Interviewer: What is the target, and where is its site?

Designer: It is a DUF1203 domain-containing protein from Paremcibacter congregatus, possibly just one domain. The site spans a strand, a neighboring helix and several loops.

Interviewer: The target sequence is: MRRQQMSFIFNALDDREFSHLYGLSDAELAAQGVVTRIADSPSFPCRVTLEGARIGERVLLLNHTHLDVNSPYRASYAIYVRDGAKTRRLAPGELPDYLQNAQIALRAFDRKALLVAYQLTPGSDAHDYLDEMLAQPEVAHVDVHFAGPGCYFGRVTRCP

The starting 63-residue minibinder is: RNFFFSEKQREMLHKFEAYAAQKGGQHMQKFLSFLDANGGPTEEEMKAFFKENFPELYKEFFQ

The two are predicted to dock like this:
């Protein structure tokens, strides 16, 4: 039985982009412009595991270029990665629970990384918007940002 | 609800994208912040945004 009209995959960042940073001292990380924090609340969303860090966990705060293309939308943002994080694999049509109560911006881009659609929504309503956006052939991917601060969280693509 | 930009909005956006590519990323961030505040602006709200924030570009749109 197919799960919920499997139309998209929500993609975490690949842990291999960050594994060279895992387990380094605070001084070694600072030399590379990476700040360390100890999570004291759920408000440390990891872009690799798509979950808030656990209380007492060491997290890395770093600048990540999430849209690294020759486009006026080229952008970087500060993100958290849990020290030692492994990439979360979500099922088709599944959204991270972390977004359920968040206000998010859905930014739909074409293959030239130009913006073709936009929707501000609670995460609880995002599934149907994502289905509709990604049903359009001109949409290559949808980037999910937290509304307000504007930071990148993850990327949604059509399921092959 | 229509989250795709209208043809008029796309026309304004294409001209702005060329402008922002020349001027740097802070201008694009200003536009994205406007979208986050408005949740999908109307054509008139988008026109007003460009008139207020990018007046020289706005003049080129409507010459």
């Amino acid at each position: 039985m197919r799960r919920q009209q499997m139309s998209f995959i929500f993609n975490a960042l690949d842990d291999r982009e960050f594994s060279h940073l895992y387990g380094l001292s605070d001084a070694e990380l600072a030399a590379q412009g990476v700040v360390t924090r100890i999570a004291d609340s759920p408000s440390f969303p990891c872009r690799v595991t798509l979950e808030g860090a656990r209380i007492g966990e060491r997290v890395l705060l770093l600048n990540h270029t999430h849209l690294d293309v020759n486009s006026p939308y080229r952008a970087s943002y500060a993100i958290y990665v849990r020290d030692g994080a492994k990439t979360r694999r979500l099922a088709p049509g599944e959204l991270p629970d972390y977004l359920q109560n968040a206000q998010i911006a859905l930014r739909a881009f074409d293959r030239k990384a130009l913006l073709v659609a936009y929707q501000l929504t609670p995460g609880s309503d995002a599934h149907d918007y994502l289905d509709e956006m990604l049903a359009q052939p001109e949409v290559a991917h949808v980037d999910v940002h937290f509304a307000g601060p504007g930071c990148y969280f993850g990327r949604v693509t059509r399921c092959p | 609800r229509n989250f795709f930009f209208s043809e008029k909005q796309r026309e304004m956006l294409h001209k702005f994208e060329a402008y922002a590519a020349q001027k740097g990323g802070q201008h694009m961030q200003k536009f994205l912040s406007f979208l986050d505040a408005n949740g999908g602006p109307t054509e008139e709200e988008m026109k007003a945004f460009f008139k207020e924030n990018f007046p020289e570009l706005y003049k080129e749109f409507f010459q």

How do they meet?

Designer: The binder's opening loop lies along the target's strand at Y118, while two binder helices reach the loop at P72 and Y73. Every complex here is a model, so structures and outcomes alike are computed rather than measured.

Interviewer: Would F4H, E17D and M28Y together give me a better binder?

Designer: No, a far worse one is predicted. Originally, binder F4 rests on target A117, Q136 and V139, E17 hydrogen-bonds to Y73, and M28 touches P72 and Y73. The variant has no reliable pose, and no single mutation can be blamed.

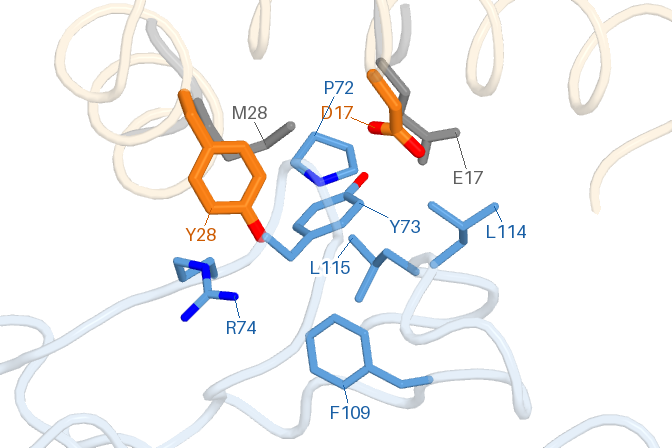
M28Y and E17D, laid onto the earlier pose near target P72 and Y73, with old side chains gray, new ones orange and target residues blue. Throughout, dashed lines are the polar contacts of just the one model drawn; the text counts only contacts that most of the models share.

Interviewer: Which direction does affinity move with G39T?

Designer: Sharply downward, in the prediction. Binder G39, in a loop, only grazes target Y118 and L120. Threonine's branched side chain may fit poorly, but without a dependable model that is a guess.

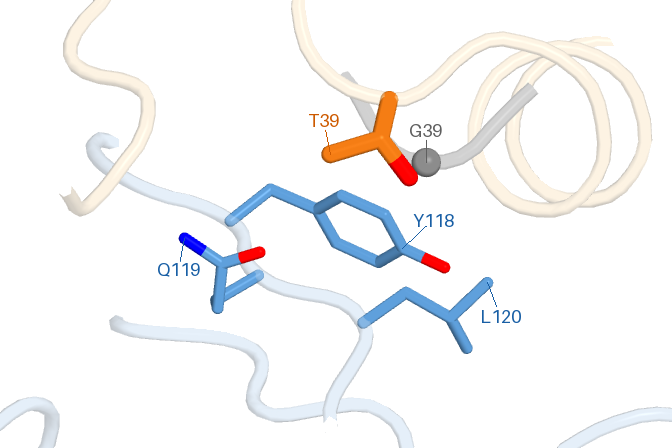
G39T beside target Y118, Q119 and L120.

Interviewer: How would you describe the impact of L35T?

Designer: Strongly negative, most likely, with no convincing complex predicted. Binder L35, in helix 2, lies against target Y118 and hydrogen-bonds to it through the backbone. Shorter, polar threonine probably covers that ring poorly.

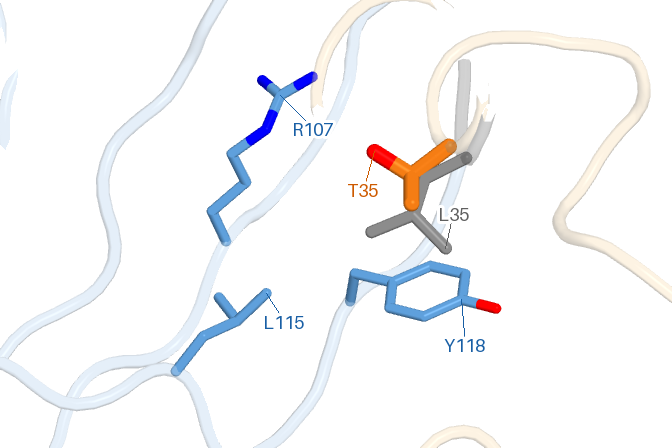
L35T with target R107, L115 and Y118.

Interviewer: Imagine a version differing only by L32H. How does it compare?

Designer: Its predicted affinity is much lower, and its placement uncertain. Binder L32 leans on target R107. Leucine can lie along arginine's hydrocarbon stem, which a polar ring may do less well.

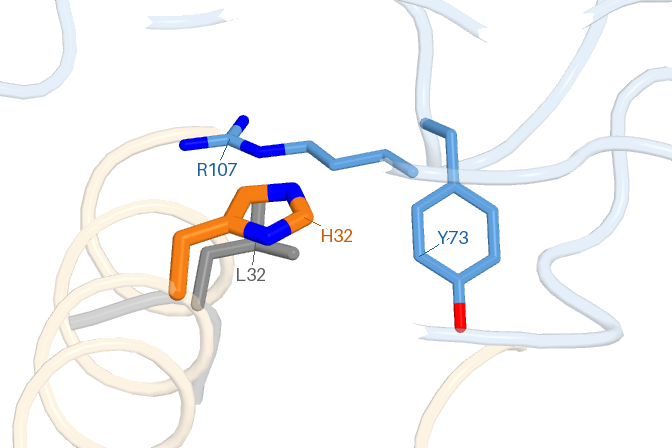
L32H near target Y73 and R107.

Interviewer: Verdict on F4M, F5A and G39L?

Designer: Highly detrimental, as modeled, with no trustworthy pose. Binder F4 and F5 cover the target strand, F5 spanning L115 through Y118. Removing both rings plausibly costs hydrophobic contact, though G39L could also contribute.

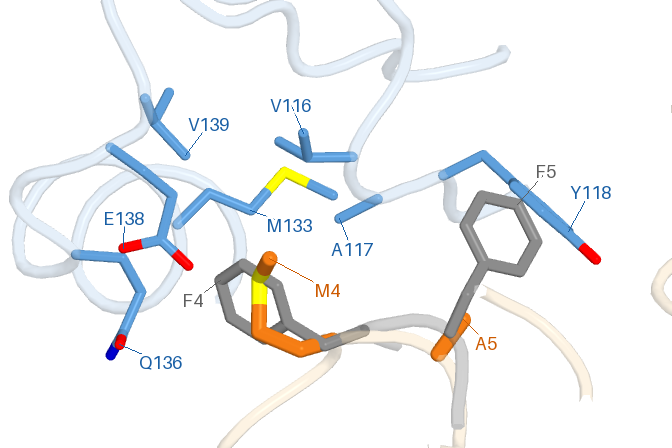
F4M and F5A near target V116, A117, Y118 and V139.

Interviewer: Rank R10H against the best design so far.

Designer: The reference is predicted to bind far more strongly. Binder R10, in helix 1, forms a salt bridge with target E138. The variant can't be placed reliably, but shorter, mostly neutral histidine probably cannot replace that pairing.

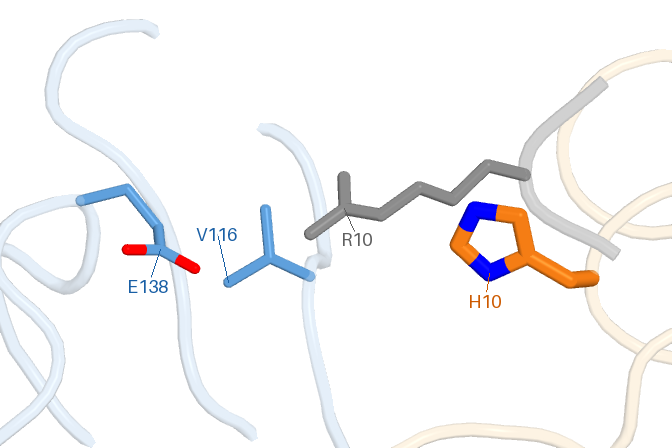
R10H with target V116 and E138.

Interviewer: Would F3E give me a better binder?

Designer: No, the prediction is worse. Binder F3 nestles against target Y129, E132 and M133. Glutamate keeps the backbone bond to Y118 and touches Q119 and M133, but leaves Y129 and brings negative charge near E132, suggesting repulsion.

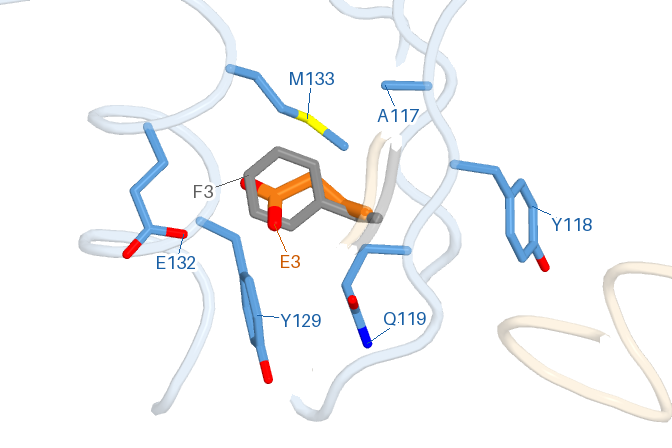
F3E among target Q119, Y129, E132 and M133.

Interviewer: Which way does affinity go with F3L, L32Q and D36N?

Designer: Steeply downward in the model, which finds no credible pose. Binder D36 pairs with target R107 and hydrogen-bonds to Y118. Asparagine removes its charge, but the contacts of F3 and L32 are also at stake, so the cause stays open.

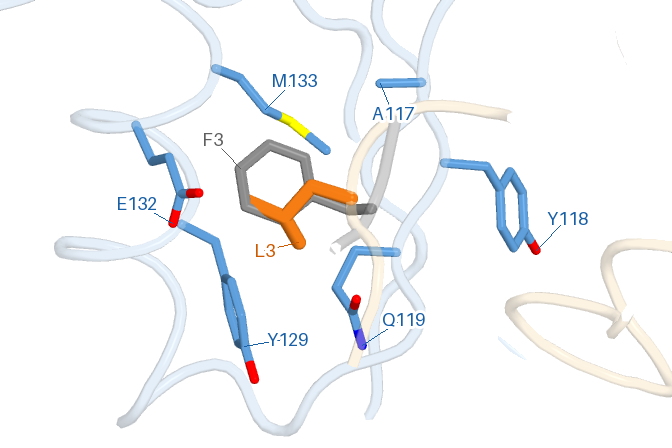
F3L near target Y118, Y129 and M133.

Interviewer: What is the impact of F5Y?

Designer: Very negative, the prediction says, with no settled pose. Only a hydroxyl is added, so I infer that binder F5's place against target L115 through Y118 is too snug or too nonpolar for it.

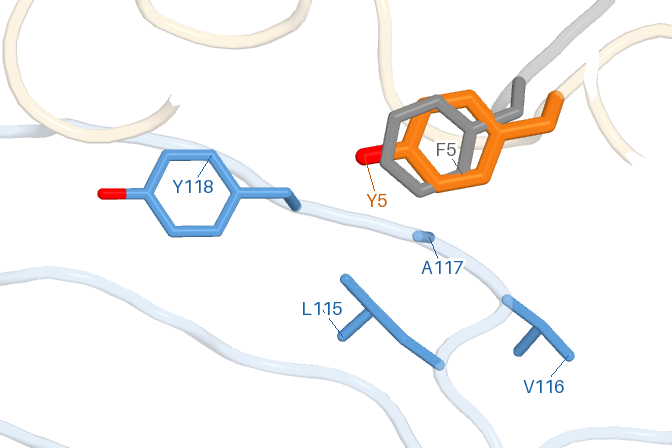
F5Y along target L115 through Y118.

Interviewer: Suppose only M28L differs. How does affinity compare?

Designer: It is predicted to be lower. In binder helix 2, leucine touches target P72 and Y73 just as methionine does, so the contacts don't explain the drop.

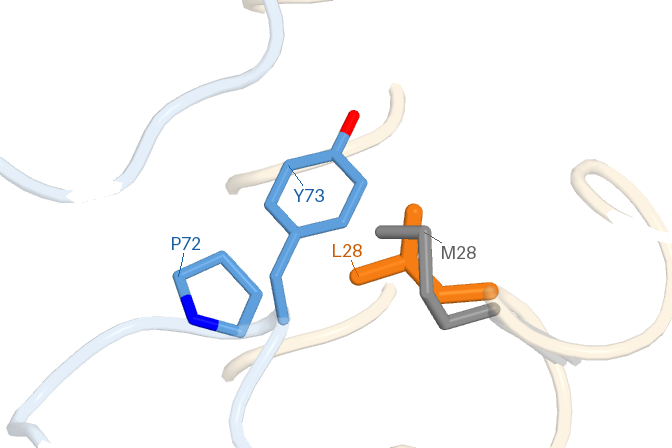
M28L beside target P72 and Y73.

Interviewer: Verdict on M28F?

Designer: Severely detrimental, by prediction. Methionine's contact with target P72 and Y73 gives way to no dependable pose. Together with leucine's result, this suggests little room for branches or rings.

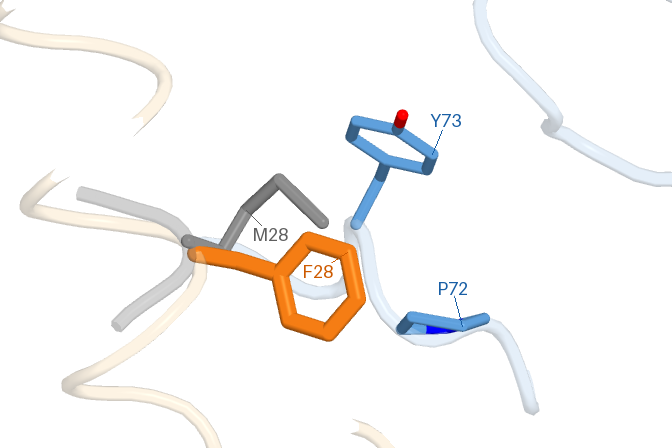
M28F beside target P72 and Y73.

Interviewer: Which binds more strongly, F3M or the best design so far?

Designer: The variant appears stronger in the model, so F3M is carried forward. Methionine retains the backbone bond to target Y118 and the contacts with Y129, E132 and M133, and adds Q119. A flexible, uncharged chain seems to fit better than phenylalanine or glutamate.

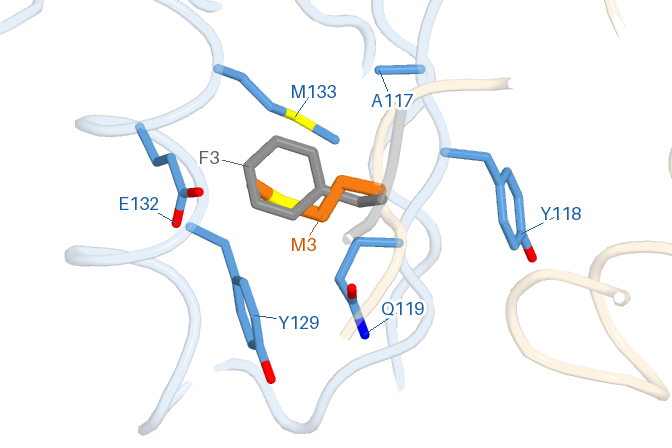
F3M among target Q119, Y129, E132 and M133.

Interviewer: Would M28A improve on that design?

Designer: Yes, a better binder is predicted, and it stays. Alanine still touches target P72 and Y73. Binder A21 now meets P72, while E17 trades P72 for L114 and a hydrogen bond to the L115 backbone. Although binder F4 loses M133 and V139, the smaller residue may let the helices settle more favorably.

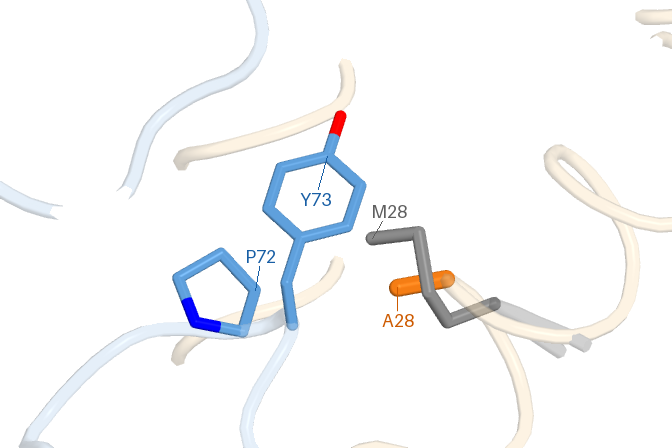
M28A beside target P72 and Y73.

Interviewer: Where does affinity move with F31Y?

Designer: Downward, as computed. Either ring at binder position 31 only brushes target Y73 and L115, so the contacts offer no explanation.

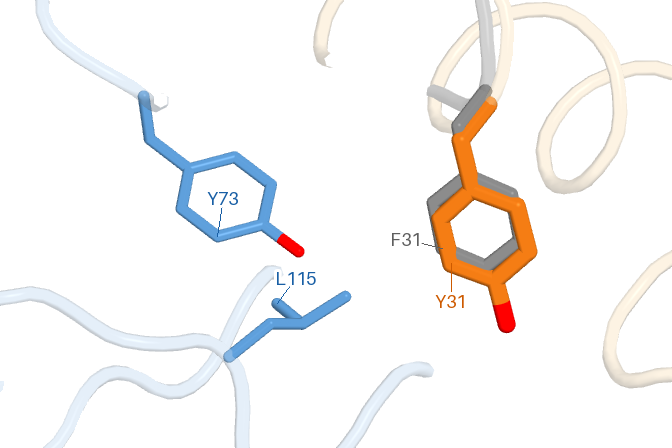
F31Y near target Y73 and L115.

Interviewer: How would you describe H14R, A21L and G25N together?

Designer: Positive, most likely; the prediction improves and all three are kept. Binder L21 extends alanine's contact with target P72 to N70 and S71. N25 hydrogen-bonds to the R74 backbone, where glycine had no lasting contact; position 14 has none before or after. Elsewhere, binder F4 meets M133, F5 meets Y118 and R10 pairs with E138 again. Fuller loop coverage may help, but no mutation is isolated.

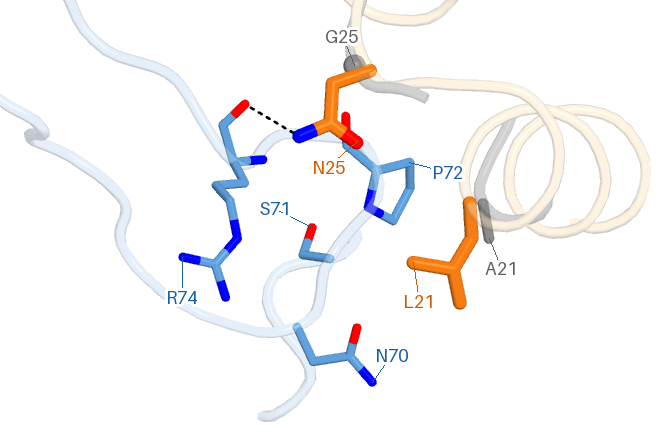
A21L and G25N along target N70, S71, P72 and R74.

Interviewer: Imagine adding N2S, M46Q and N53Q. How does that compare?

Designer: Predicted affinity is roughly unchanged, so they aren't kept. None of these binder positions steadily touches the target, before or after, though F4 picks up target V139.

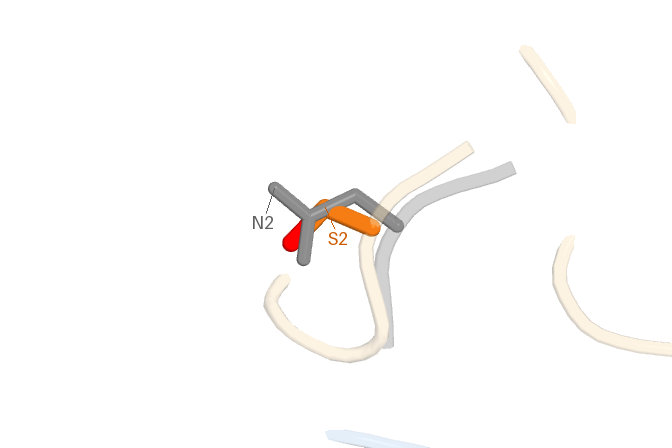
N2S, with no target residue close enough to draw.

Interviewer: Verdict on G39P?

Designer: Neutral in the prediction, and not adopted. Proline rests on target L120, which glycine only skims. Binder F4 swaps M133 for E132, F5 loses Y118 and R10 loses V116, perhaps offsetting the gain. Since proline is tolerated, size alone seems not to explain threonine's result.

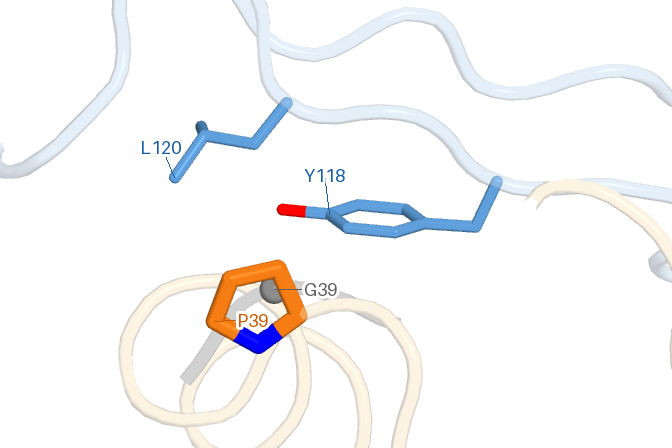
G39P near target Y118 and L120.

Interviewer: Rank M3V, L21I and L35D against the best design so far.

Designer: The reference is far stronger, as predicted, and the variant has no reliable pose. Binder M3 and L21 contact the target's helix and loop, and L35 covers Y118. Aspartate against that ring looks unfavorable, echoing L35T, but the mutations can't be separated.

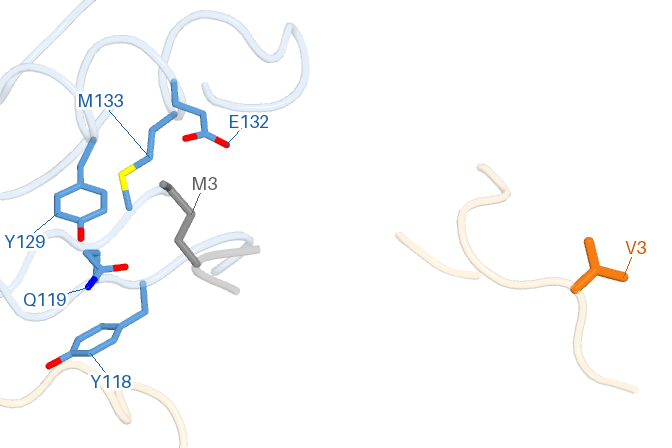
M3V laid onto the earlier pose near target Y118, Y129 and M133.

Interviewer: Which design is best overall?

Designer: The one carrying F3M, H14R, A21L, G25N and M28A. It is predicted to bind far better than the start, with a confidently modeled interface.

Its sequence is: RNMFFSEKQREMLRKFEAYALQKGNQHAQKFLSFLDANGGPTEEEMKAFFKENFPELYKEFFQ

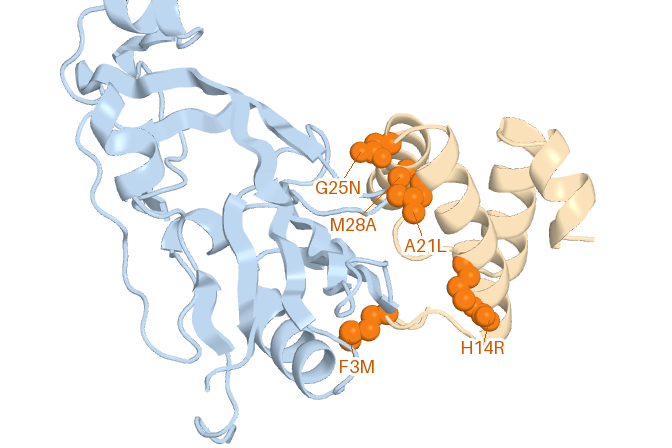
The whole final complex, with the target pale blue, the binder pale orange and side chains that differ from the start as orange spheres.

Interviewer: What does this target want from a binder?

Designer: Along the target's strand and helix, the predictions favor methionine at binder position 3, its backbone bonded to Y118, then phenylalanine at 5, and leucines at 32 and 35 against R107 and Y118. They favor arginine at 10 for target E138. Binder F4, E17 and D36 also carry the interface, through packing, hydrogen bonds and D36's salt bridge to R107, though none is changed alone.

At the target's P72 loop, they favor small alanine at binder 28, with L21 and N25 supported only as a group with R14. They disfavor negative charge at 3, tyrosine at 5 or 31, histidine at 10 or 32, leucine or phenylalanine at 28, and threonine at 35 or 39.